# Editing a nanobody against DinB

The target is the damage-inducible protein DinB from Rhodobacterales. All structures and binding outcomes here are computed, and none has been measured.

Target sequence: MISAEYCRLMARYNSWQNGSLVTAADGLTNADRWKDRGAFFQSIAATLNHLYWADALMLERLKGNPRPEDNIRHSLTSPSDWDEFKTLRSQRNEEIEDWAAQLRDVELCGMLAWYPGDGSTRIEKPKALCAIELFNHQTHHRGQIHAMLTAAGARPEATDLSMLP

Starting nanobody: QVQLVESGGGLVQAGGSLRLSCAASGRTDSINVMGWFRQAPGKEREFVAVVFVRIGMTDYAHSVKGRFTISRDNAKNTVYLQMNSLKPEDTAVYYCAVAYVIKPYDEMDYWGQGTQVTVSS

Modelled complex:
Amino acid sequence: MISAEYCRLMARYNSWQNGSLVTAADGLTNADRWKDRGAFFQSIAATLNHLYWADALMLERLKGNPRPEDNIRHSLTSPSDWDEFKTLRSQRNEEIEDWAAQLRDVELCGMLAWYPGDGSTRIEKPKALCAIELFNHQTHHRGQIHAMLTAAGARPEATDLSMLP
Amino acid sequence: QVQLVESGGGLVQAGGSLRLSCAASGRTDSINVMGWFRQAPGKEREFVAVVFVRIGMTDYAHSVKGRFTISRDNAKNTVYLQMNSLKPEDTAVYYCAVAYVIKPYDEMDYWGQGTQVTVSS
């Protein structure tokens, strides 16, 4: 079981690390951000887009929306404009922190339910598990992005959670 | 070089169904994105659906999600678009397109000649 304070810590870590990777990617050309580098989603840009939309969907589930895909569409290729992406990513980071700031421990004892966008049957999972998945999924894909960035000669910040300010 | 041949277009009444096919030939082993776009008269070409070949993910325009299904036959290098619950606003020339890498949809590498879909009320 996790606490609301764990979620607040991890939301701050996510904002720090997302900012680090965005700053490193900002130093690349747009062509370099979209270059196929062999990752699961091929490129830095596509993987960043995946994370942005996955965060949007997971956060809506955590807020109690059972049909987040009615209004949120995952895309590997949108936004295509880098300045727009930077703005949207920063706003999403703040939304995750705001969610964590309002979270109470008792809310993590319950269940979430939602309907997958593919029309399959209703899914029900512990809210605490869904919160862990948000942060774990972020860290997983940030590892892919970090590897691509360092291979491209960029230098993200340190990643140690214990170094979080 | 990749050549793309669409088929399956035609006239259908509103609420009906059509299945489009796109056969790819030539250098197909490096294709990573296959999909469908459409252009109605007087409008810009718009995204409809794609499949990301190696990872198996799909993406749909909001206007067609739940009604259209993209699928692929690996053995035949063919992508399909099953169009159900068709509406007059779906009337357009439908184009098949492919890309070697995942990238913004306005930068697809090869395009077919298109097939007309007309939905009557």
């Amino acid at each position: 079981m996790i606490s609301a304070e764990y979620c607040r810590l991890m939301a701050r870590y996510n904002s720090w690390q997302n900012g680090s990777l965005v700053t490193a990617a900002d130093g690349l050309t747009n062509a370099d951000r979209w270059k196929d580098r062999g990752a699961f989603f091929q490129s830095i840009a596509a993987t960043l887009n995946h994370l942005y939309w996955a965060d949007a969907l997971m956060l809506e589930r955590l807020k109690g929306n059972p049909r987040p895909e009615d209004n949120i569409r995952h895309s590997l290729t949108s936004p295509s404009d880098w300045d727009e992406f930077k703005t949207l990513r920063s706003q999403r980071n703040e939304e995750i922190e705001d969610w964590a700031a309002q979270l109470r421990d008792v809310e993590l004892c319950g269940m979430l339910a939602w309907y997958p966008g593919d029309g399959s049957t209703r899914i029900e999972k512990p809210k605490a598990l869904c919160a862990i998945e948000l942060f774990n999924h972020q860290t997983h894909h940030r590892g892919q992005i970090h590897a691509m960035l360092t291979a491209a000669g960029a230098r993200p910040e340190a990643t140690d959670l214990s170094m979080l300010p | 070089q990749v050549q793309l041949v669409e088929s399956g277009g035609g006239l259908v009444q509103a609420g009906g169904s059509l299945r489009l096919s796109c056969a790819a030939s030539g250098r197909t082993d490096s294709i990573n994105v296959m999909g469908w776009f459409r252009q109605a008269p007087g409008k810009e070409r718009e995204f409809v659906a794609v499949v990301f070949v190696r990872i198996g993910m799909t993406d749909y325009a909001h206007s067609v999600k739940g009604r259209f299904t993209i699928s692929r036959d690996n053995a035949k290098n063919t992508v399909y678009l099953q169009m159900n619950s068709l509406k007059p606003e779906d009337t357009a020339v439908y184009y098949c397109a492919v890309a070697y890498v995942i990238k913004p949809y306005d930068e697809m590498d090869y395009w077919g000649q298109g097939t007309q879909v007309t939905v009557s009320s």

Residues are numbered sequentially along each chain, not by an antibody scheme. The nanobody sits mainly on target loops. Its CDR2 lays Phe52 against target Leu76, Ile55 against Phe40 and Phe41, and Met57 against Phe41. Binder Asp59 and framework Lys65 form salt bridges with target Arg73 and Glu69. From CDR3, Ile102 reaches target Gln42 and Leu76, Pro104 meets Trp34 and Ser80, and Tyr105 meets Thr77.

Each candidate is compared with the baseline, the best design so far.

## F52L

Can leucine replace binder Phe52, which rests on target Leu76? The calculation strongly disfavors it and finds no reliable binding pose. Leucine is still hydrophobic, so the ring's size or flat face probably matters.

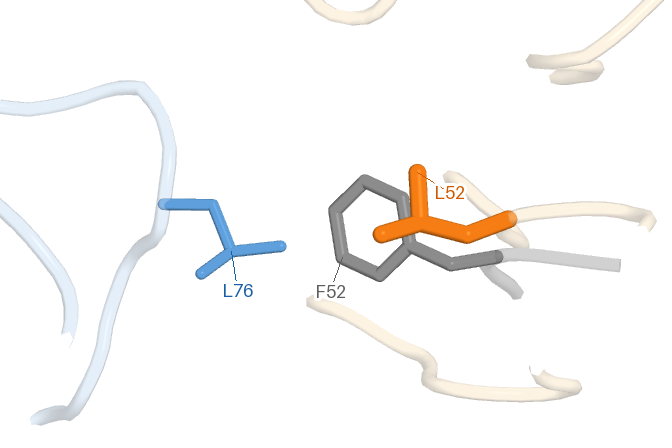
F52L near target Leu76, with the old side chain gray, the new one orange and target residues blue. These views use one predicted model apiece and draw its polar contacts as dashes; only those that persist from model to model count as bonds in the text.

## F52V/Y105F

What if binder Phe52 becomes valine while Tyr105, against target Thr77, loses its hydroxyl? This pair is heavily disfavored, with no dependable pose. Losing the ring at 52 could suffice to explain that, leaving Y105F unjudged.

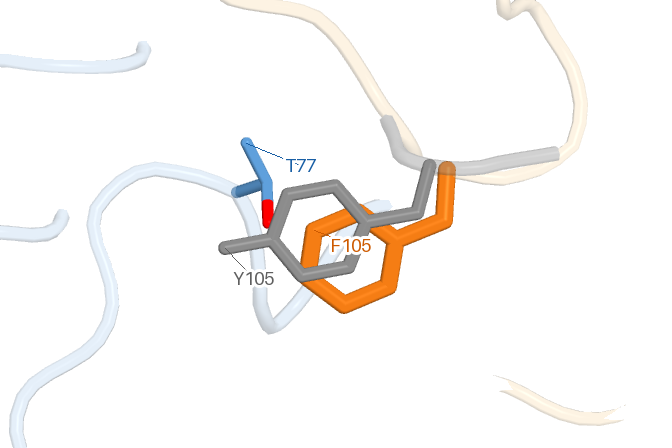
Y105F beside target Thr77.

## M57T

Binder Met57 lies against target Phe41, so will threonine serve there? The calculation disfavors it sharply and cannot place the nanobody with confidence. A short, polar side chain probably cannot cover the aromatic surface that methionine reaches.

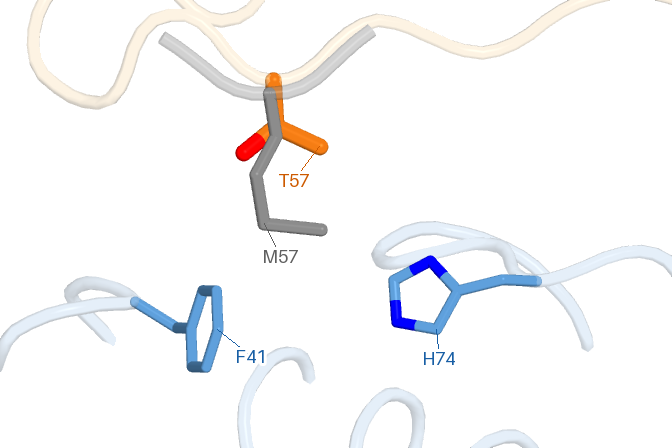
M57T with target Phe41 and His74.

## I102T/K103R

Binder Ile102 touches target Leu76 and Gln42, hydrogen-bonding to the latter through its backbone, while Lys103 grazes Trp34 and Thr77. How do threonine and arginine fare? They are strongly disfavored, and the pose is uncertain. Reduced hydrophobic contact at 102 is plausible, though either edit could be responsible.

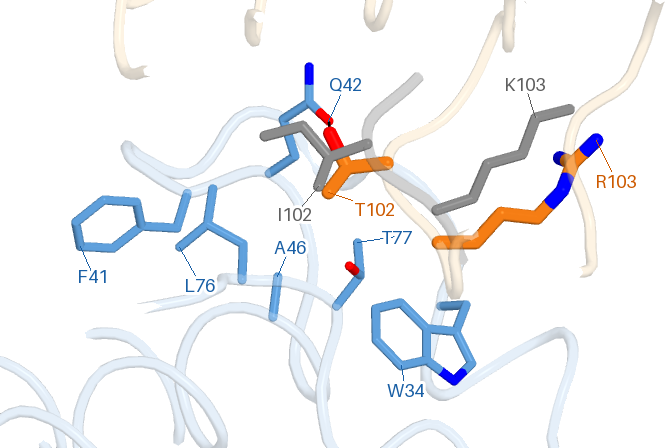
I102T/K103R among target Trp34, Gln42, Leu76 and Thr77.

## I102R/P104I

Does arginine suit that same Ile102 site when binder Pro104, against target Trp34 and Ser80, becomes isoleucine? The candidate is disfavored by a wide margin, and no credible pose emerges. A charge beside target Leu76 may be costly, as may a looser CDR3.

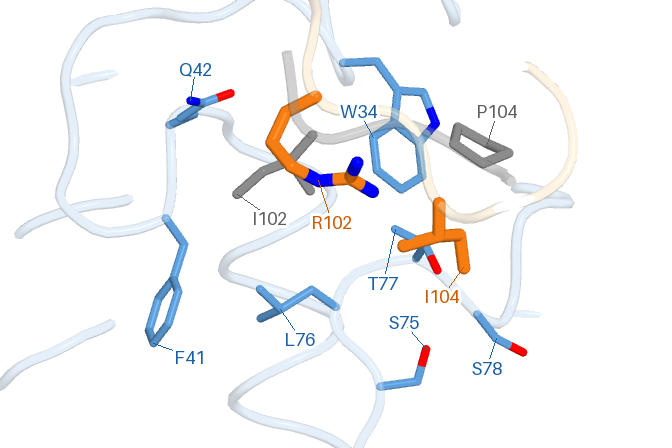
I102R/P104I overlaid on the baseline's pose, near target Trp34, Gln42 and Leu76.

## F52Y

What does adding a hydroxyl do to binder Phe52, the ring against target Leu76? The calculation favors it, and F52Y joins the baseline. Tyr52 keeps the contact and hydrogen-bonds to Leu76's backbone, probably anchoring the loop more precisely. Binder Phe47 and Asp59 also settle against target Arg73, and Asp59 bonds to the backbone of His74.

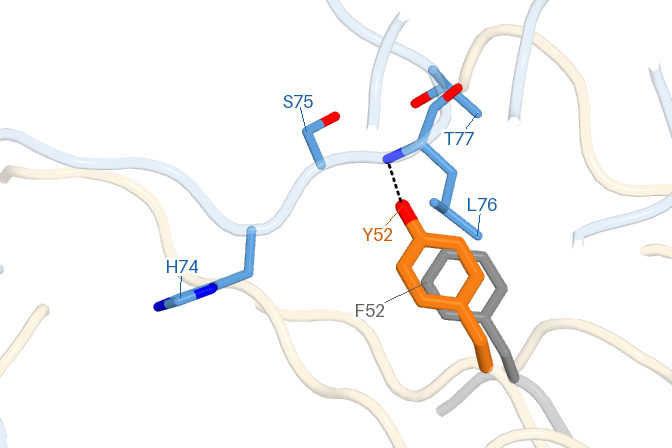
F52Y beside the target stretch from His74 to Thr77.

## P104T

Can threonine stand in for binder Pro104 against target Trp34 and Ser80? The calculation is indifferent, so proline stays. Threonine keeps both contacts, suggesting that proline's rigidity is dispensable. Binder Tyr52 gains hydrogen bonds to target Thr77, without a net predicted benefit.

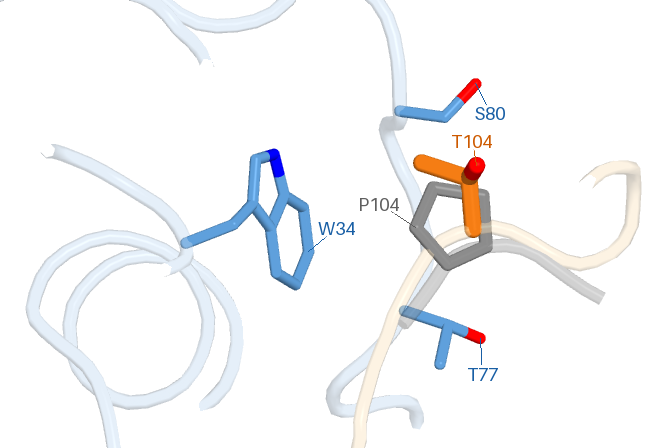
P104T with target Trp34, Thr77 and Ser80.

## Y100L/V101T

Binder Tyr100 only brushes target Gln42, and Val101 brushes Asp36 and Gln42. What comes of changing such peripheral residues? The pair is favored, and both edits are carried forward. Leu100 makes no lasting target contact and Thr101 still just skims Gln42, but binder Asn32 in CDR1 now hydrogen-bonds to that glutamine. The benefit may be indirect and cannot be assigned to either edit.

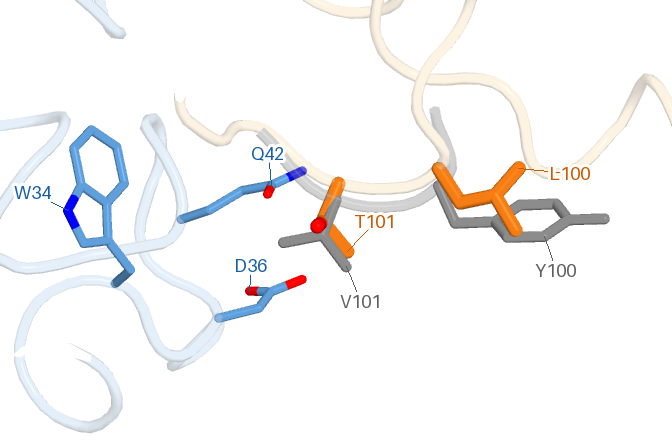
Y100L/V101T near target Trp34, Asp36 and Gln42.

## D59Y/T101D

Binder Asp59 lies along target Arg73 to Ser75, pairing with the arginine and bonding to His74's backbone, while Thr101 skims Gln42. What happens with tyrosine and aspartate in their places? The calculation strongly disfavors them and offers no trustworthy pose. The lost salt bridge is a likely cause, although the new charge at 101 could contribute.

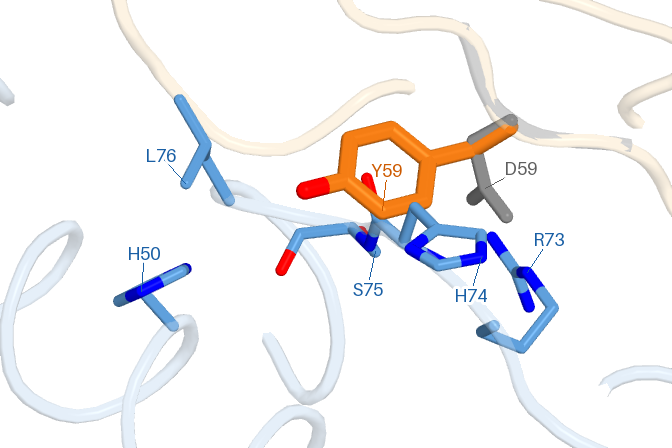
D59Y overlaid on the baseline's pose, beside target Arg73, His74 and Ser75.

## Y52D

Binder Tyr52 covers target Ser75 and Leu76 and bonds to the latter's backbone. Could aspartate do that job? It is heavily disfavored. Asp52 hardly reaches Leu76, and binder Phe47 leaves target Arg73. New contacts from binder Arg54 to target Phe40's backbone and from Ile102 to Phe41 evidently cannot make up for the ring.

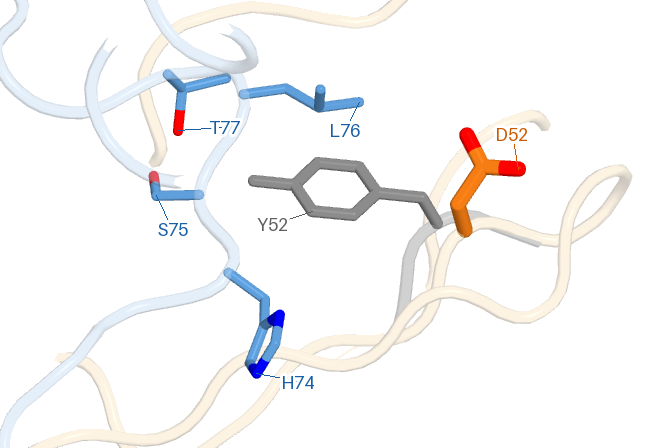
Y52D with target Ser75, Leu76 and Thr77.

## Y52Q/I102V

Binder Tyr52 and Ile102 both touch target Leu76, so how do glutamine and valine compare? This candidate is strongly disfavored, with no convincing pose. Both edits remove hydrophobic surface, probably leaving Leu76 poorly covered.

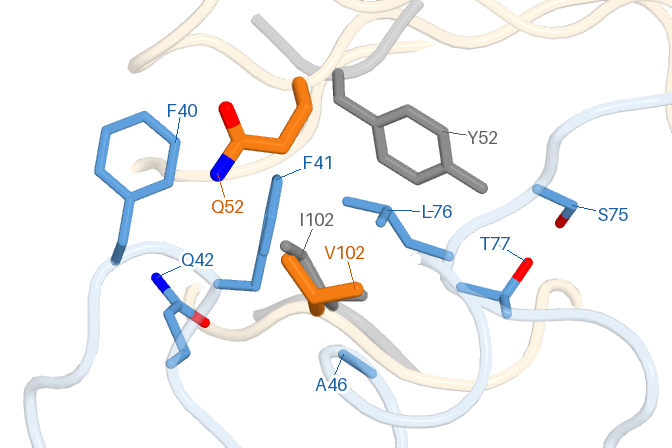
Y52Q/I102V around target Gln42, Ser75 and Leu76.

## I102Y

Is there room for tyrosine where binder Ile102 meets target Gln42 and Leu76? The calculation disfavors it. Tyr102 keeps the old contacts and adds target Phe41 and the helix residue Ala46, while binder Tyr105 bonds to target Ser75. However, binder Asn32 loses its bond to Gln42, so the bulky ring may disturb its neighbors.

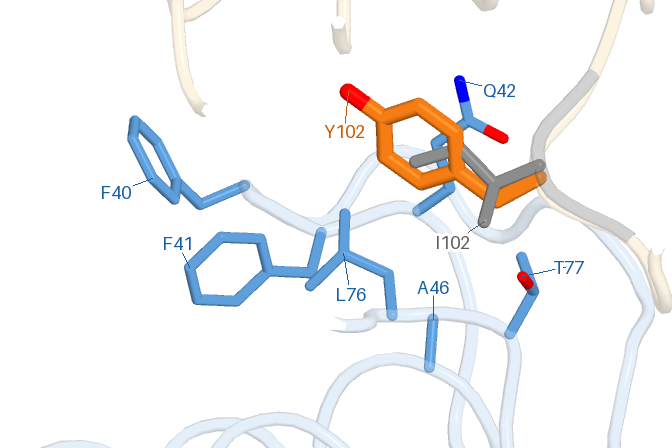
I102Y among target Phe41, Gln42, Ala46 and Leu76.

## I55M

How does methionine compare with binder Ile55 against target Phe40 and Phe41? The calculation rates them about equal, and isoleucine remains. Met55 touches the same rings, suggesting some latitude in hydrophobic shape here.

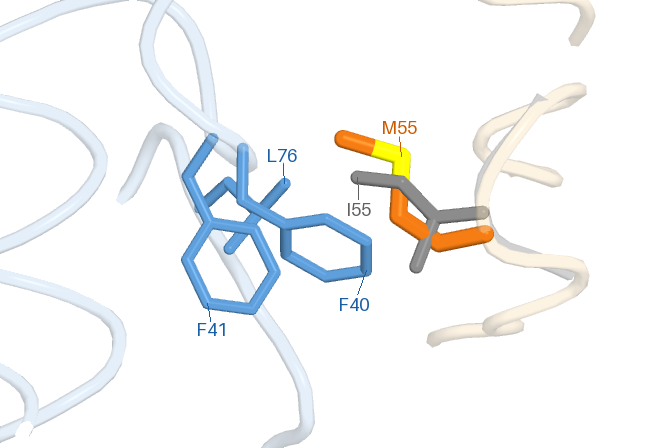
I55M with target Phe40, Phe41 and Leu76.

## T58S/I102L

Binder Thr58 grazes target His74, and Ile102 meets Gln42 and Leu76. What do serine and leucine bring? They are favored by the calculation, and both enter the baseline. Ser58 remains marginal, while Leu102 loses the backbone bond to Gln42 but extends its contacts to Thr77.

Binder Arg54 gains a salt bridge with target Asp36 and contact with Gln42, and His62 bonds to target Asp70's backbone, although binder Pro104 leaves target Trp34. A small resettling of the interface may explain the gain, but neither edit is isolated.

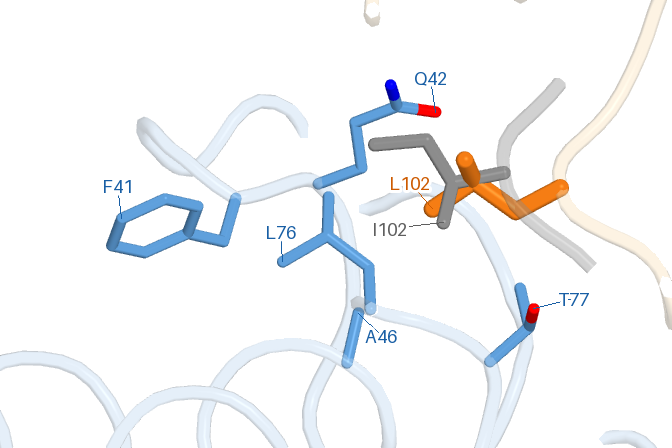
I102L among target Gln42, Leu76 and Thr77.

## I55L/D59N

Can leucine replace binder Ile55 against target Phe40 and Phe41 while Asp59, paired with target Arg73, becomes asparagine? The calculation disfavors this sharply, leaving the pose unresolved. Asparagine keeps aspartate's shape without its charge, which again points to the salt bridge, though leucine may share the blame.

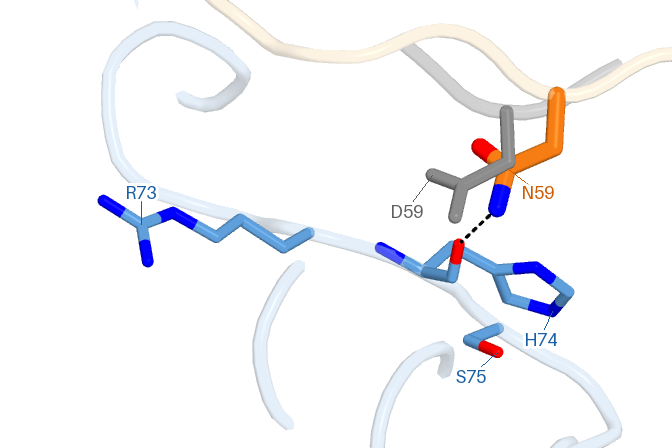
D59N beside target Arg73, His74 and Ser75.

## Y52L/Y105G

Binder Tyr52 holds target Ser75 and Leu76, and Tyr105 now hydrogen-bonds to Ser75. What follows from swapping these rings for leucine and glycine? The pair is strongly disfavored, and the pose shifts. Leu52 meets target Ile72 instead, and Gly105 bonds through its backbone to Thr77. Binder Met57 moves off target His74 and Leu76 toward Ile72, and binder Asn32 releases target Gln42. The ring at 52 may help keep the loops aligned, though glycine could also loosen CDR3.

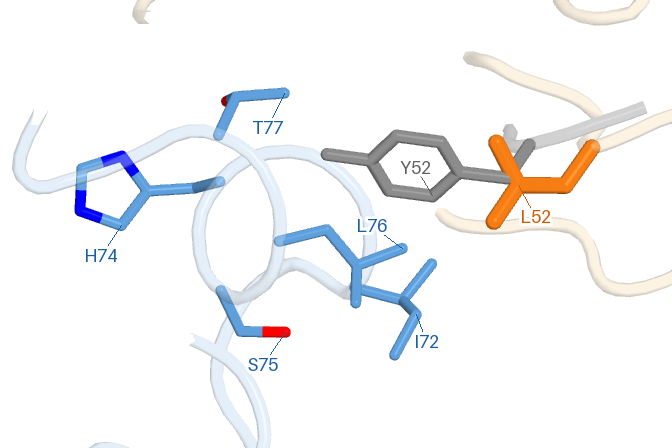
Y52L with target Ile72, Ser75 and Leu76.

## What the predictions favor

The best design carries F52Y/T58S/Y100L/V101T/I102L. The calculation favors it far above the start and models its interface confidently.

Final nanobody: QVQLVESGGGLVQAGGSLRLSCAASGRTDSINVMGWFRQAPGKEREFVAVVYVRIGMSDYAHSVKGRFTISRDNAKNTVYLQMNSLKPEDTAVYYCAVALTLKPYDEMDYWGQGTQVTVSS

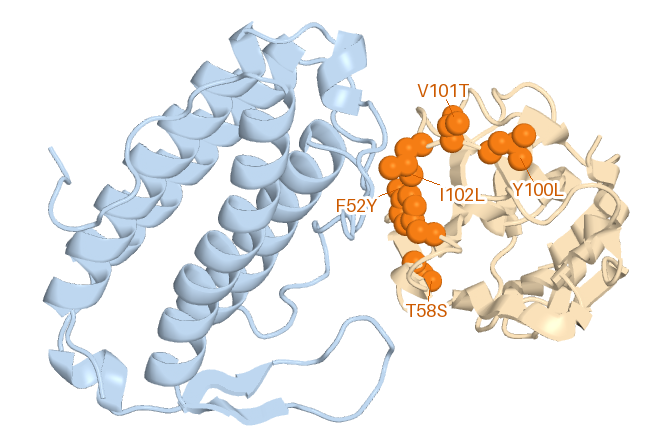
The final complex, with the target pale blue, the binder pale orange and side chains that differ from the start as orange spheres.

The predictions favor hydrophobic cover for target Leu76, Phe40 and Phe41. Binder position 52 prefers an aromatic ring, best of all tyrosine with its bond to the target backbone. Position 57 prefers methionine's reach, 55 accepts isoleucine or methionine, and 102 appears suited to a medium aliphatic residue such as leucine or isoleucine. Position 104 tolerates proline or threonine.

Around that core, the favored design matches charges: binder Asp59 with target Arg73, Arg54 with Asp36, and Lys65 with Glu69. It also hydrogen-bonds from binder Asn32 to target Gln42. The last three pairings are never tested by editing those residues.

The predictions argue against losing the ring at 52, shortening 57 to threonine, or enlarging 102 to tyrosine. On the weaker evidence of paired edits, they also discourage removing the negative charge at 59 or putting a small or charged residue at 102.